Substitutions in a nanobody against a Dyadobacter plasmid stabilization protein

The site on this Dyadobacter plasmid stabilization system protein posed a mixed chemical problem: a binder had to cover hydrophobic side chains while accommodating the arginines and lysines among them. All structures and outcomes here were computed, not measured, and real binding may differ.

Target: MILAPKAVETFDAIYDQIALRFGINVAKQFNRRVIHILHTISLTPFIFKATRQNSNVRKGLIHKNCSFFYEIVGDQIHVLFFWDNRQDPLEPESLG

Starting nanobody: EVQLLESGGGEVQPGGSLRLSCAASGFTVSSSTMSWYRQAPGKQREWVSTIESDGKTYYAESVKGRFTISRDNAKNTLYLQMSSLRAEDTAVYYCAKHESDLDGDYVDLKTYWGQGTLVTVKP

The predicted pose of the binder on its target:
Amino acid sequence: MILAPKAVETFDAIYDQIALRFGINVAKQFNRRVIHILHTISLTPFIFKATRQNSNVRKGLIHKNCSFFYEIVGDQIHVLFFWDNRQDPLEPESLG
Amino acid sequence: EVQLLESGGGEVQPGGSLRLSCAASGFTVSSSTMSWYRQAPGKQREWVSTIESDGKTYYAESVKGRFTISRDNAKNTLYLQMSSLRAEDTAVYYCAKHESDLDGDYVDLKTYWGQGTLVTVKP
């Protein structure tokens, strides 16, 4: 599994926002859930559906308010970025 | 209750064919993401093929052109048609159902496994 630089950046931003708003214990729970879900998709990469816009990119879900996007490249998972669903879902800043 | 029962395994010569079946109960195959996995002795379980609810199919590179995943909605059954079998295809083959749902605020991911059916390709 490979995390793109943008995935690390967006995860850290979301983690920090959760810690600030809800406290460190809630942020740590979020981190444990992310780790679990990334492990699951490394074993079962098709458990989430492909996006309509790009069939090579799949939209995963961590929490009702947090999505992530990944692609399957050979036998590797490439995590592209995390997204806070409370933002406008049509304006993800890192998709260009 | 989700149940998956694989059948159709056996011994076959190199170049031969087998059709594996996975009879499902407790859910509808055509509305689920379904996969075949395999595990050779001493190796980790590996993905073979997936069919999504819309009918789109995917294959591991090692089986492309030789294996075909399909389903029969009337029988609620998943299939794997295997052809041009090779010694490296020898494994226990597992049917899998993938599920993602919200459990409260967080997503819950589950994979249901059958007990497996053994395929042996003679040297």

Numbering is sequential along each chain, not by an antibody scheme. Initially, the binder's CDR2 and framework surrounded target Phe46, while CDR3 reached from target Ile47 to Phe30 and Lys64. Each variant was made from the parent, the best binder so far, and its substitutions were discarded unless stated otherwise.

(1) Tyrosine in place of Leu102, histidine in place of Tyr106 and serine in place of Leu109 made predicted binding much weaker. Position 106 lost its packing on target Gln29, Phe30, Arg33 and His63, and Ser109 no longer reached target Ile37 or Thr40. Backbone hydrogen bonds to target Ile62 and Lys64 also disappeared, suggesting that CDR3 had loosened.

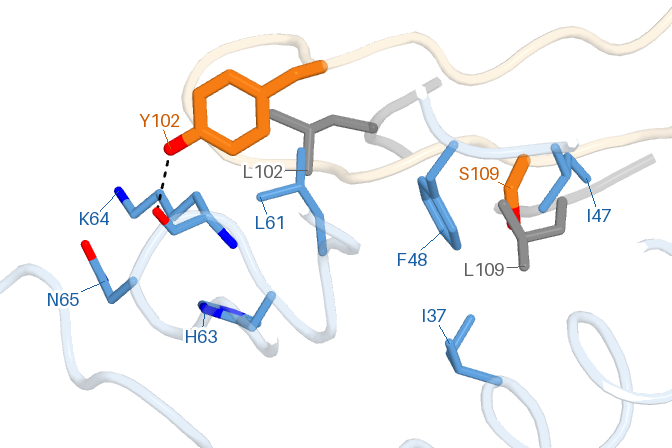
Serine in place of Leu109 and tyrosine in place of Leu102 (old side chains gray, new orange), near target Ile47, Phe48 and Leu61 (blue). Each close-up shows one of several predicted models, with close polar atoms joined by dashes; the text goes by what most predictions agree on, which may be fewer bonds.

(2) Set against the parent, the variant with tryptophan in place of Tyr106 was superior in predicted binding. The indole kept contact with target Phe30, Arg33 and His63 and exchanged Gln29 for Ile62, plausibly covering more hydrophobic surface. This variant became the parent.

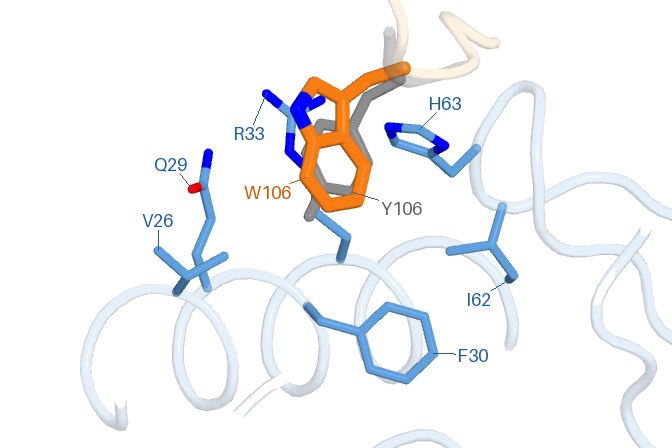
Tryptophan in place of Tyr106, near target Phe30, Arg33, Ile62 and His63.

(3) With aspartate in place of Glu52, tyrosine in place of Ser53 and asparagine in place of Ser100, predicted binding went up. Asp52 kept the salt bridge to target Arg58, and Tyr53 lay against target Lys49, which the parent's serine only grazed. Asn100 added a hydrogen bond to the backbone of target Ile47, and binder Lys56 gained one to target Ser55. The contributions were not separated, and all three substitutions were carried forward.

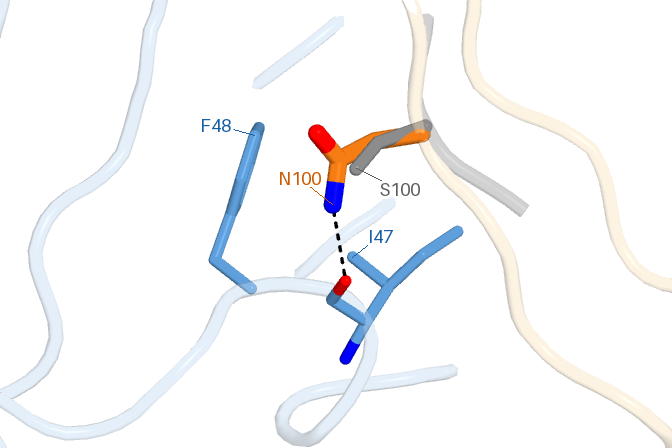
Asparagine in place of Ser100, near target Ile47 and Phe48.

(4) The binder received arginine in place of Glu99; predicted affinity decreased sharply. Both side chains only brushed target Ile47, so contacts did not explain the loss. Charge reversal near a basic surface may have contributed.

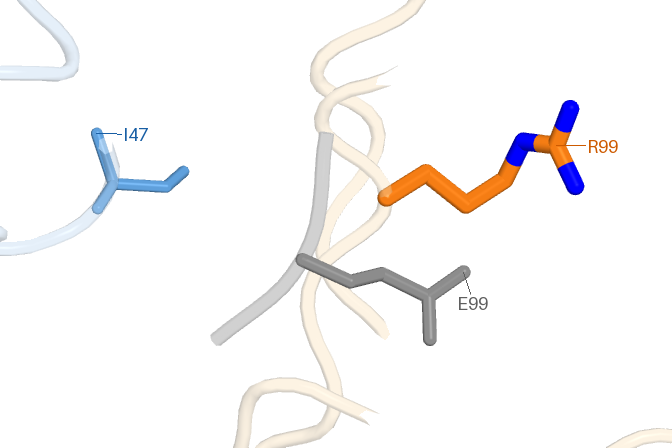
Arginine in place of Glu99, near target Ile47.

(5) The predicted effect of glutamate in place of both Thr33 and Val107, with phenylalanine in place of Leu109, was to reduce binding greatly. No reliable complex emerged. In the parent, these positions covered target Phe46, Ile37, Phe48 and Leu61, nonpolar surface probably ill suited to carboxylates.

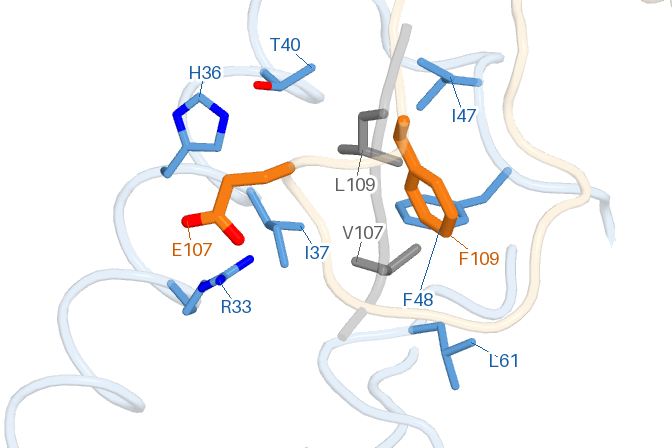
Phenylalanine in place of Leu109 and glutamate in place of Val107, overlaid on the parent's pose near target Ile37 and Phe48.

(6) The binder carrying leucine in place of Asp52 fell far short of the parent in predicted binding, and its placement became uncertain. Leucine cannot form the salt bridge to target Arg58, a likely reason for the loss.

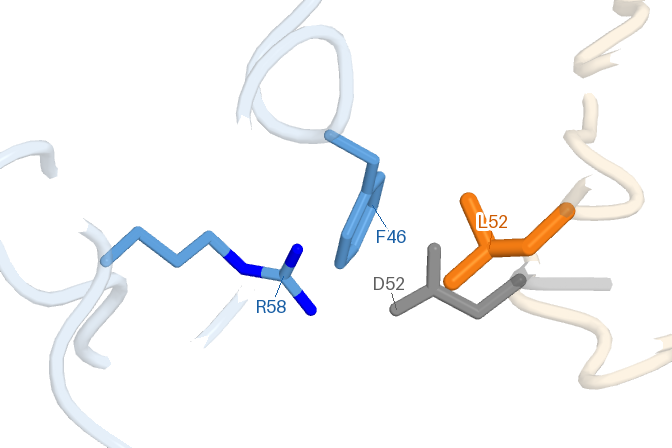
Leucine in place of Asp52, near target Phe46 and Arg58.

(7) Proline in place of Gly104, tyrosine in place of Trp106 and isoleucine in place of Val107 made computed binding much weaker, with no dependable pose. Gly104 had made no steady target contact, but proline could have distorted the loop. The variant also gave up the favorable indole and added bulk beside target Leu61 and Ile62.

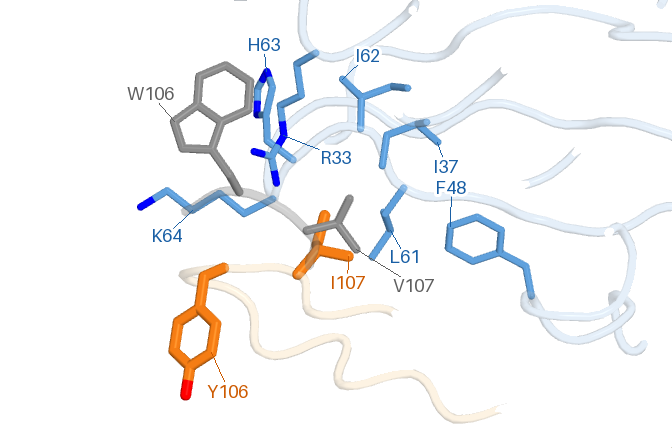
Isoleucine in place of Val107 and tyrosine in place of Trp106, near target Arg33, Leu61 and Ile62.

(8) Compared with the parent, the variant with valine in place of Thr33, threonine in place of Tyr53 and phenylalanine in place of Tyr58 was far inferior in predicted binding. Phe58 still met target Phe46 but, lacking a hydroxyl, lost the hydrogen bond to target Arg58. The salt bridge from binder Asp52 vanished too, although Thr53 hydrogen-bonded to target Lys49.

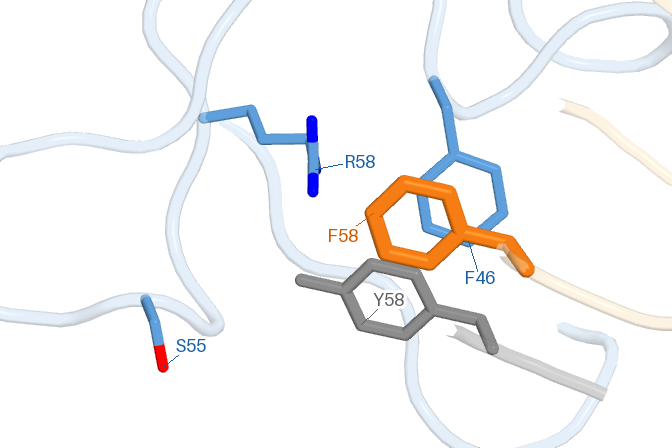
Phenylalanine in place of Tyr58, near target Phe46, Ser55 and Arg58.

(9) With arginine in place of Tyr53, asparagine in place of Asp54 and tyrosine in place of Trp106, modelled binding dropped steeply. Arg53 brought positive charge close to target Lys49, binder Asp52 lost its salt bridge, and position 106 no longer reached target Phe30. Position 54 had no steady contact before or after.

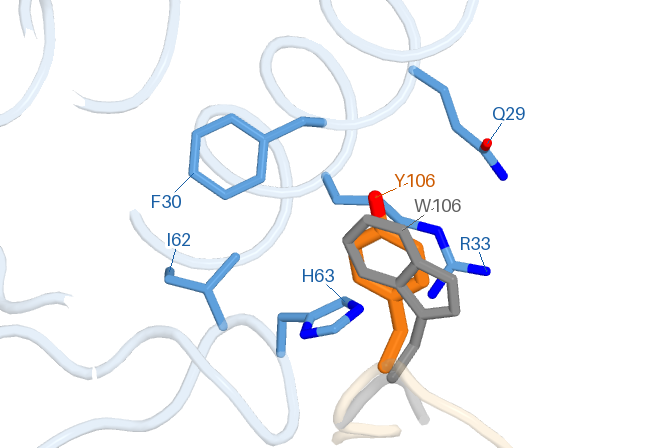
Tyrosine in place of Trp106, near target Phe30, Arg33, Ile62 and His63.

(10) The binder received tyrosine in place of Asp52 and phenylalanine in place of both Tyr58 and Asp105; predicted affinity decreased greatly. The complex could not be modelled with confidence. The substitutions removed the groups that had paired with target Arg58 and Lys64, probably leaving those charges without partners.

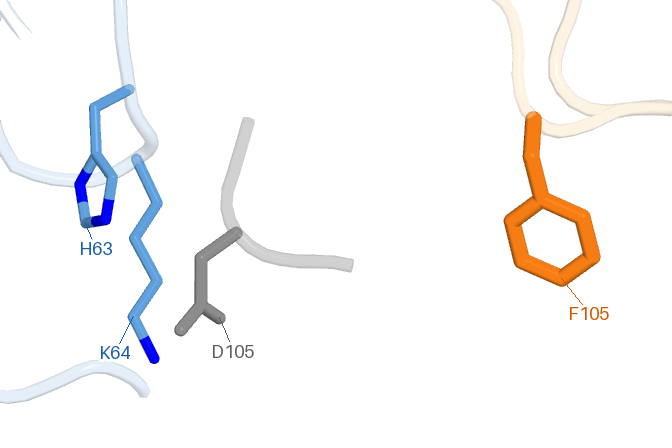
Phenylalanine in place of Asp105, overlaid on the parent's pose near target His63 and Lys64.

(11) The expected effect of alanine in place of Tyr53 was to reduce binding. Contact with target Lys49 was lost, suggesting that the aromatic ring had provided useful packing against the lysine.

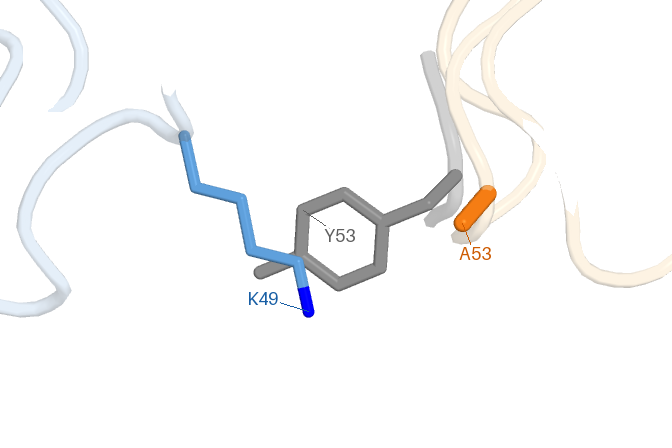
Alanine in place of Tyr53, near target Lys49.

(12) The binder carrying aspartate in place of Thr50, phenylalanine in place of His98 and alanine in place of Glu99 greatly underperformed the parent in predicted binding. Its pose was unresolved. Thr50 had rested on target Phe46, and His98 on target Thr44 and Ile47, so buried charge or crowding may have been responsible.

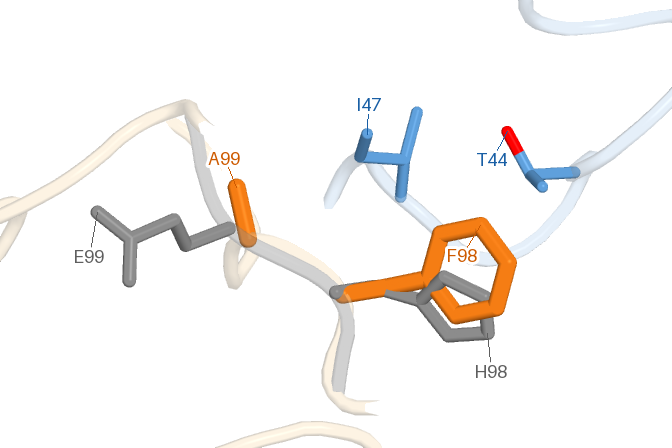
Phenylalanine in place of His98 and alanine in place of Glu99, overlaid on the parent's pose near target Thr44 and Ile47.

(13) Glutamate in place of Asp52, alanine in place of Lys56 and asparagine in place of Glu99 made predicted binding much weaker. The salt bridge to target Arg58 survived, but the hydrogen bond to target Ser55 was lost, and binder Thr33 no longer packed against target Phe46. Keeping the bridge was evidently not sufficient.

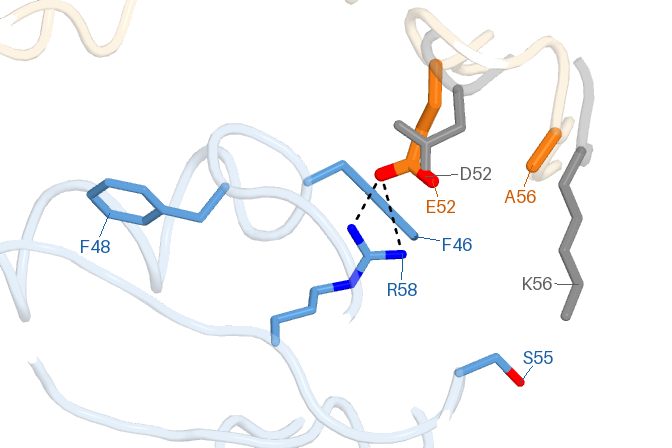
Glutamate in place of Asp52 and alanine in place of Lys56, near target Ser55 and Arg58.

(14) Set against the parent, the variant with histidine in place of Thr50, threonine in place of Val107 and valine in place of Leu109 was far inferior in computed binding. His50 still met target Phe46, and Thr107 added hydrogen bonds to the backbone of target Leu61 and Ile62. However, neither Thr107 nor Val109 reached target Ile37, and binder Tyr37 lost its hydrogen bond to target Leu43. Such losses may have outweighed the new polar contacts.

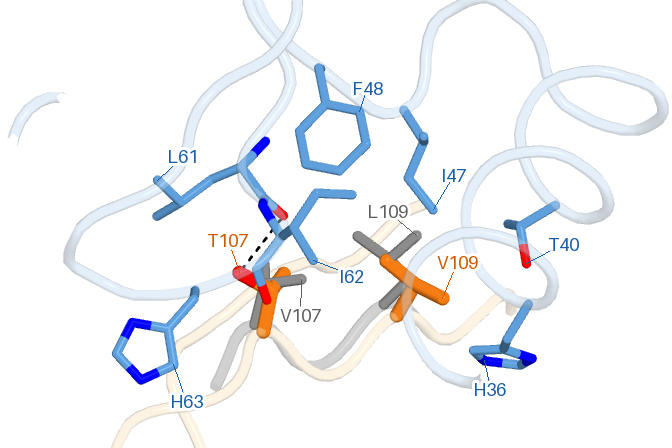
Threonine in place of Val107 and valine in place of Leu109, near target Phe48, Leu61 and Ile62.

(15) With serine in place of Thr50, leucine in place of Asp52 and asparagine in place of Tyr58, predicted binding fell sharply, and no trustworthy pose remained. The original residues had engaged target Phe46 and Arg58. Leu52 had been very damaging alone, so the effect of the other two was unclear.

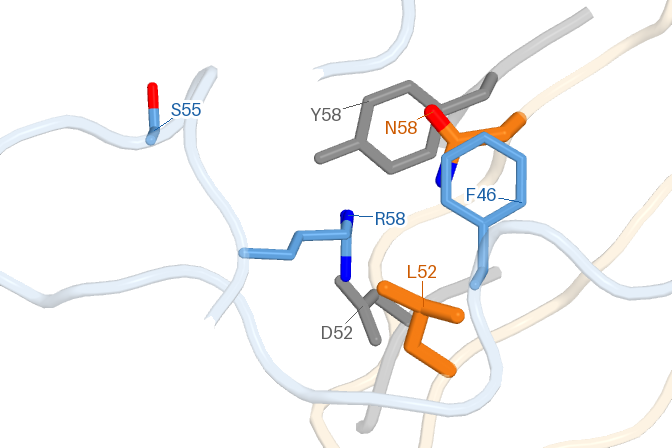
Asparagine in place of Tyr58 and leucine in place of Asp52, near target Phe46 and Arg58.

(16) The binder received arginine in place of Tyr53; predicted affinity decreased greatly. Arg53 still lay against target Lys49, but now with like charge, while binder Asp52 lost its salt bridge and binder Thr33 its contact with target Phe46. Repulsion could explain why arginine cost more than alanine.

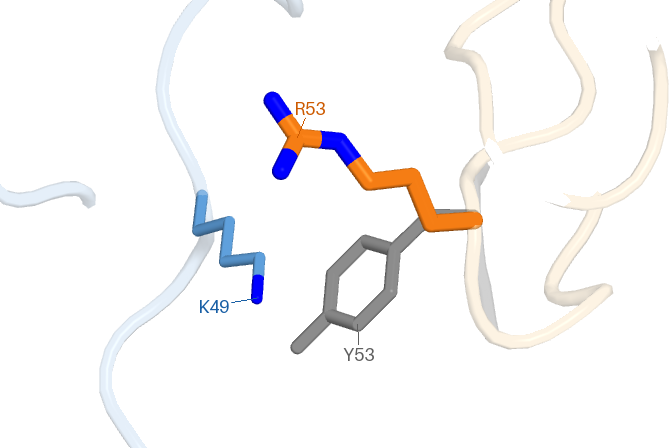
Arginine in place of Tyr53, near target Lys49.

(17) The modelled effect of asparagine in place of Asp52, tyrosine in place of Val107 and isoleucine in place of Lys110 was to reduce binding severely. The binder could not be placed reliably. Asn52 removed the charge facing target Arg58, and Tyr107 was perhaps too large for the space between target Ile37 and Leu61. Lys110 had only skimmed target Ile47.

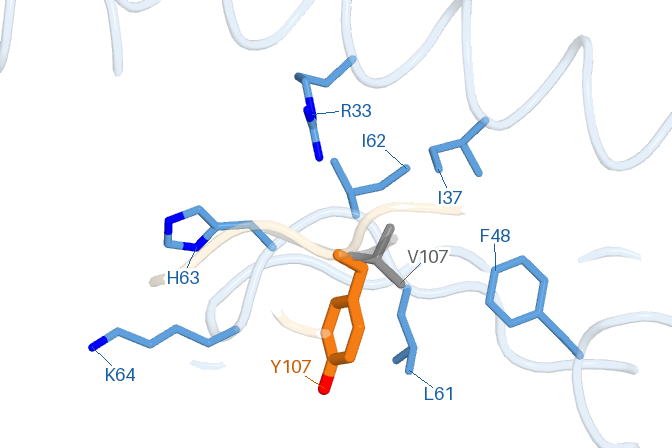
Tyrosine in place of Val107, near target Ile37, Phe48, Leu61 and Ile62.

(18) The binder carrying valine in place of Thr33 greatly underperformed the parent in predicted binding. Both residues packed against target Phe46, so the contacts did not explain why exchanging a hydroxyl for a methyl was so costly.

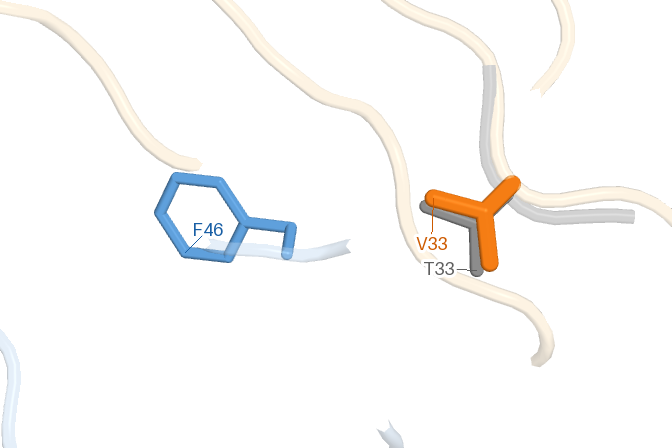
Valine in place of Thr33, near target Phe46.

The best design was variant 3, which differed from the starting nanobody by Asp52, Tyr53, Asn100 and Trp106 and was predicted to bind far better.

Final nanobody: EVQLLESGGGEVQPGGSLRLSCAASGFTVSSSTMSWYRQAPGKQREWVSTIDYDGKTYYAESVKGRFTISRDNAKNTLYLQMSSLRAEDTAVYYCAKHENDLDGDWVDLKTYWGQGTLVTVKP

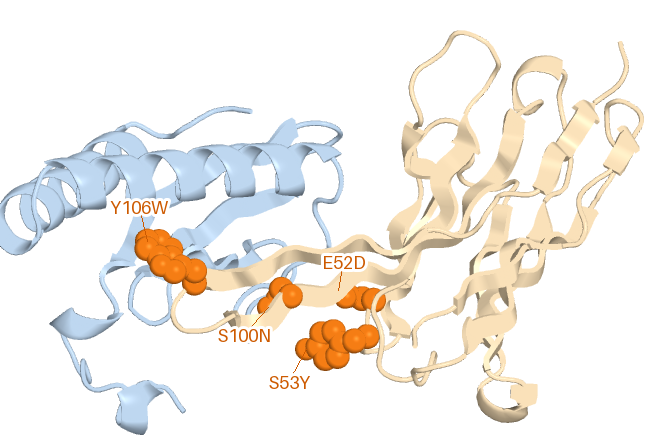
The final complex, with the target pale blue, the binder pale orange and side chains that differ from the start as orange spheres.

In CDR3, the predictions favored tryptophan at 106 against target Phe30 and Ile62, with aliphatic Val107 and Leu109 over target Ile37 and Phe48. Binder Asp105 paired with target Lys64, and binder Asn100 with the backbone of target Ile47, although of these five positions only 106 was varied alone. Around target Phe46, the favored binder kept Thr33, Trp47, Thr50 and Tyr58, and it offered a carboxylate at 52 to target Arg58 and an aromatic ring at 53 to target Lys49. The predictions disfavored arginine at binder positions 53 and 99, leucine at 52 and valine at 33, as well as combinations that removed the hydroxyl of binder Tyr58 or altered the size or polarity of 107 and 109.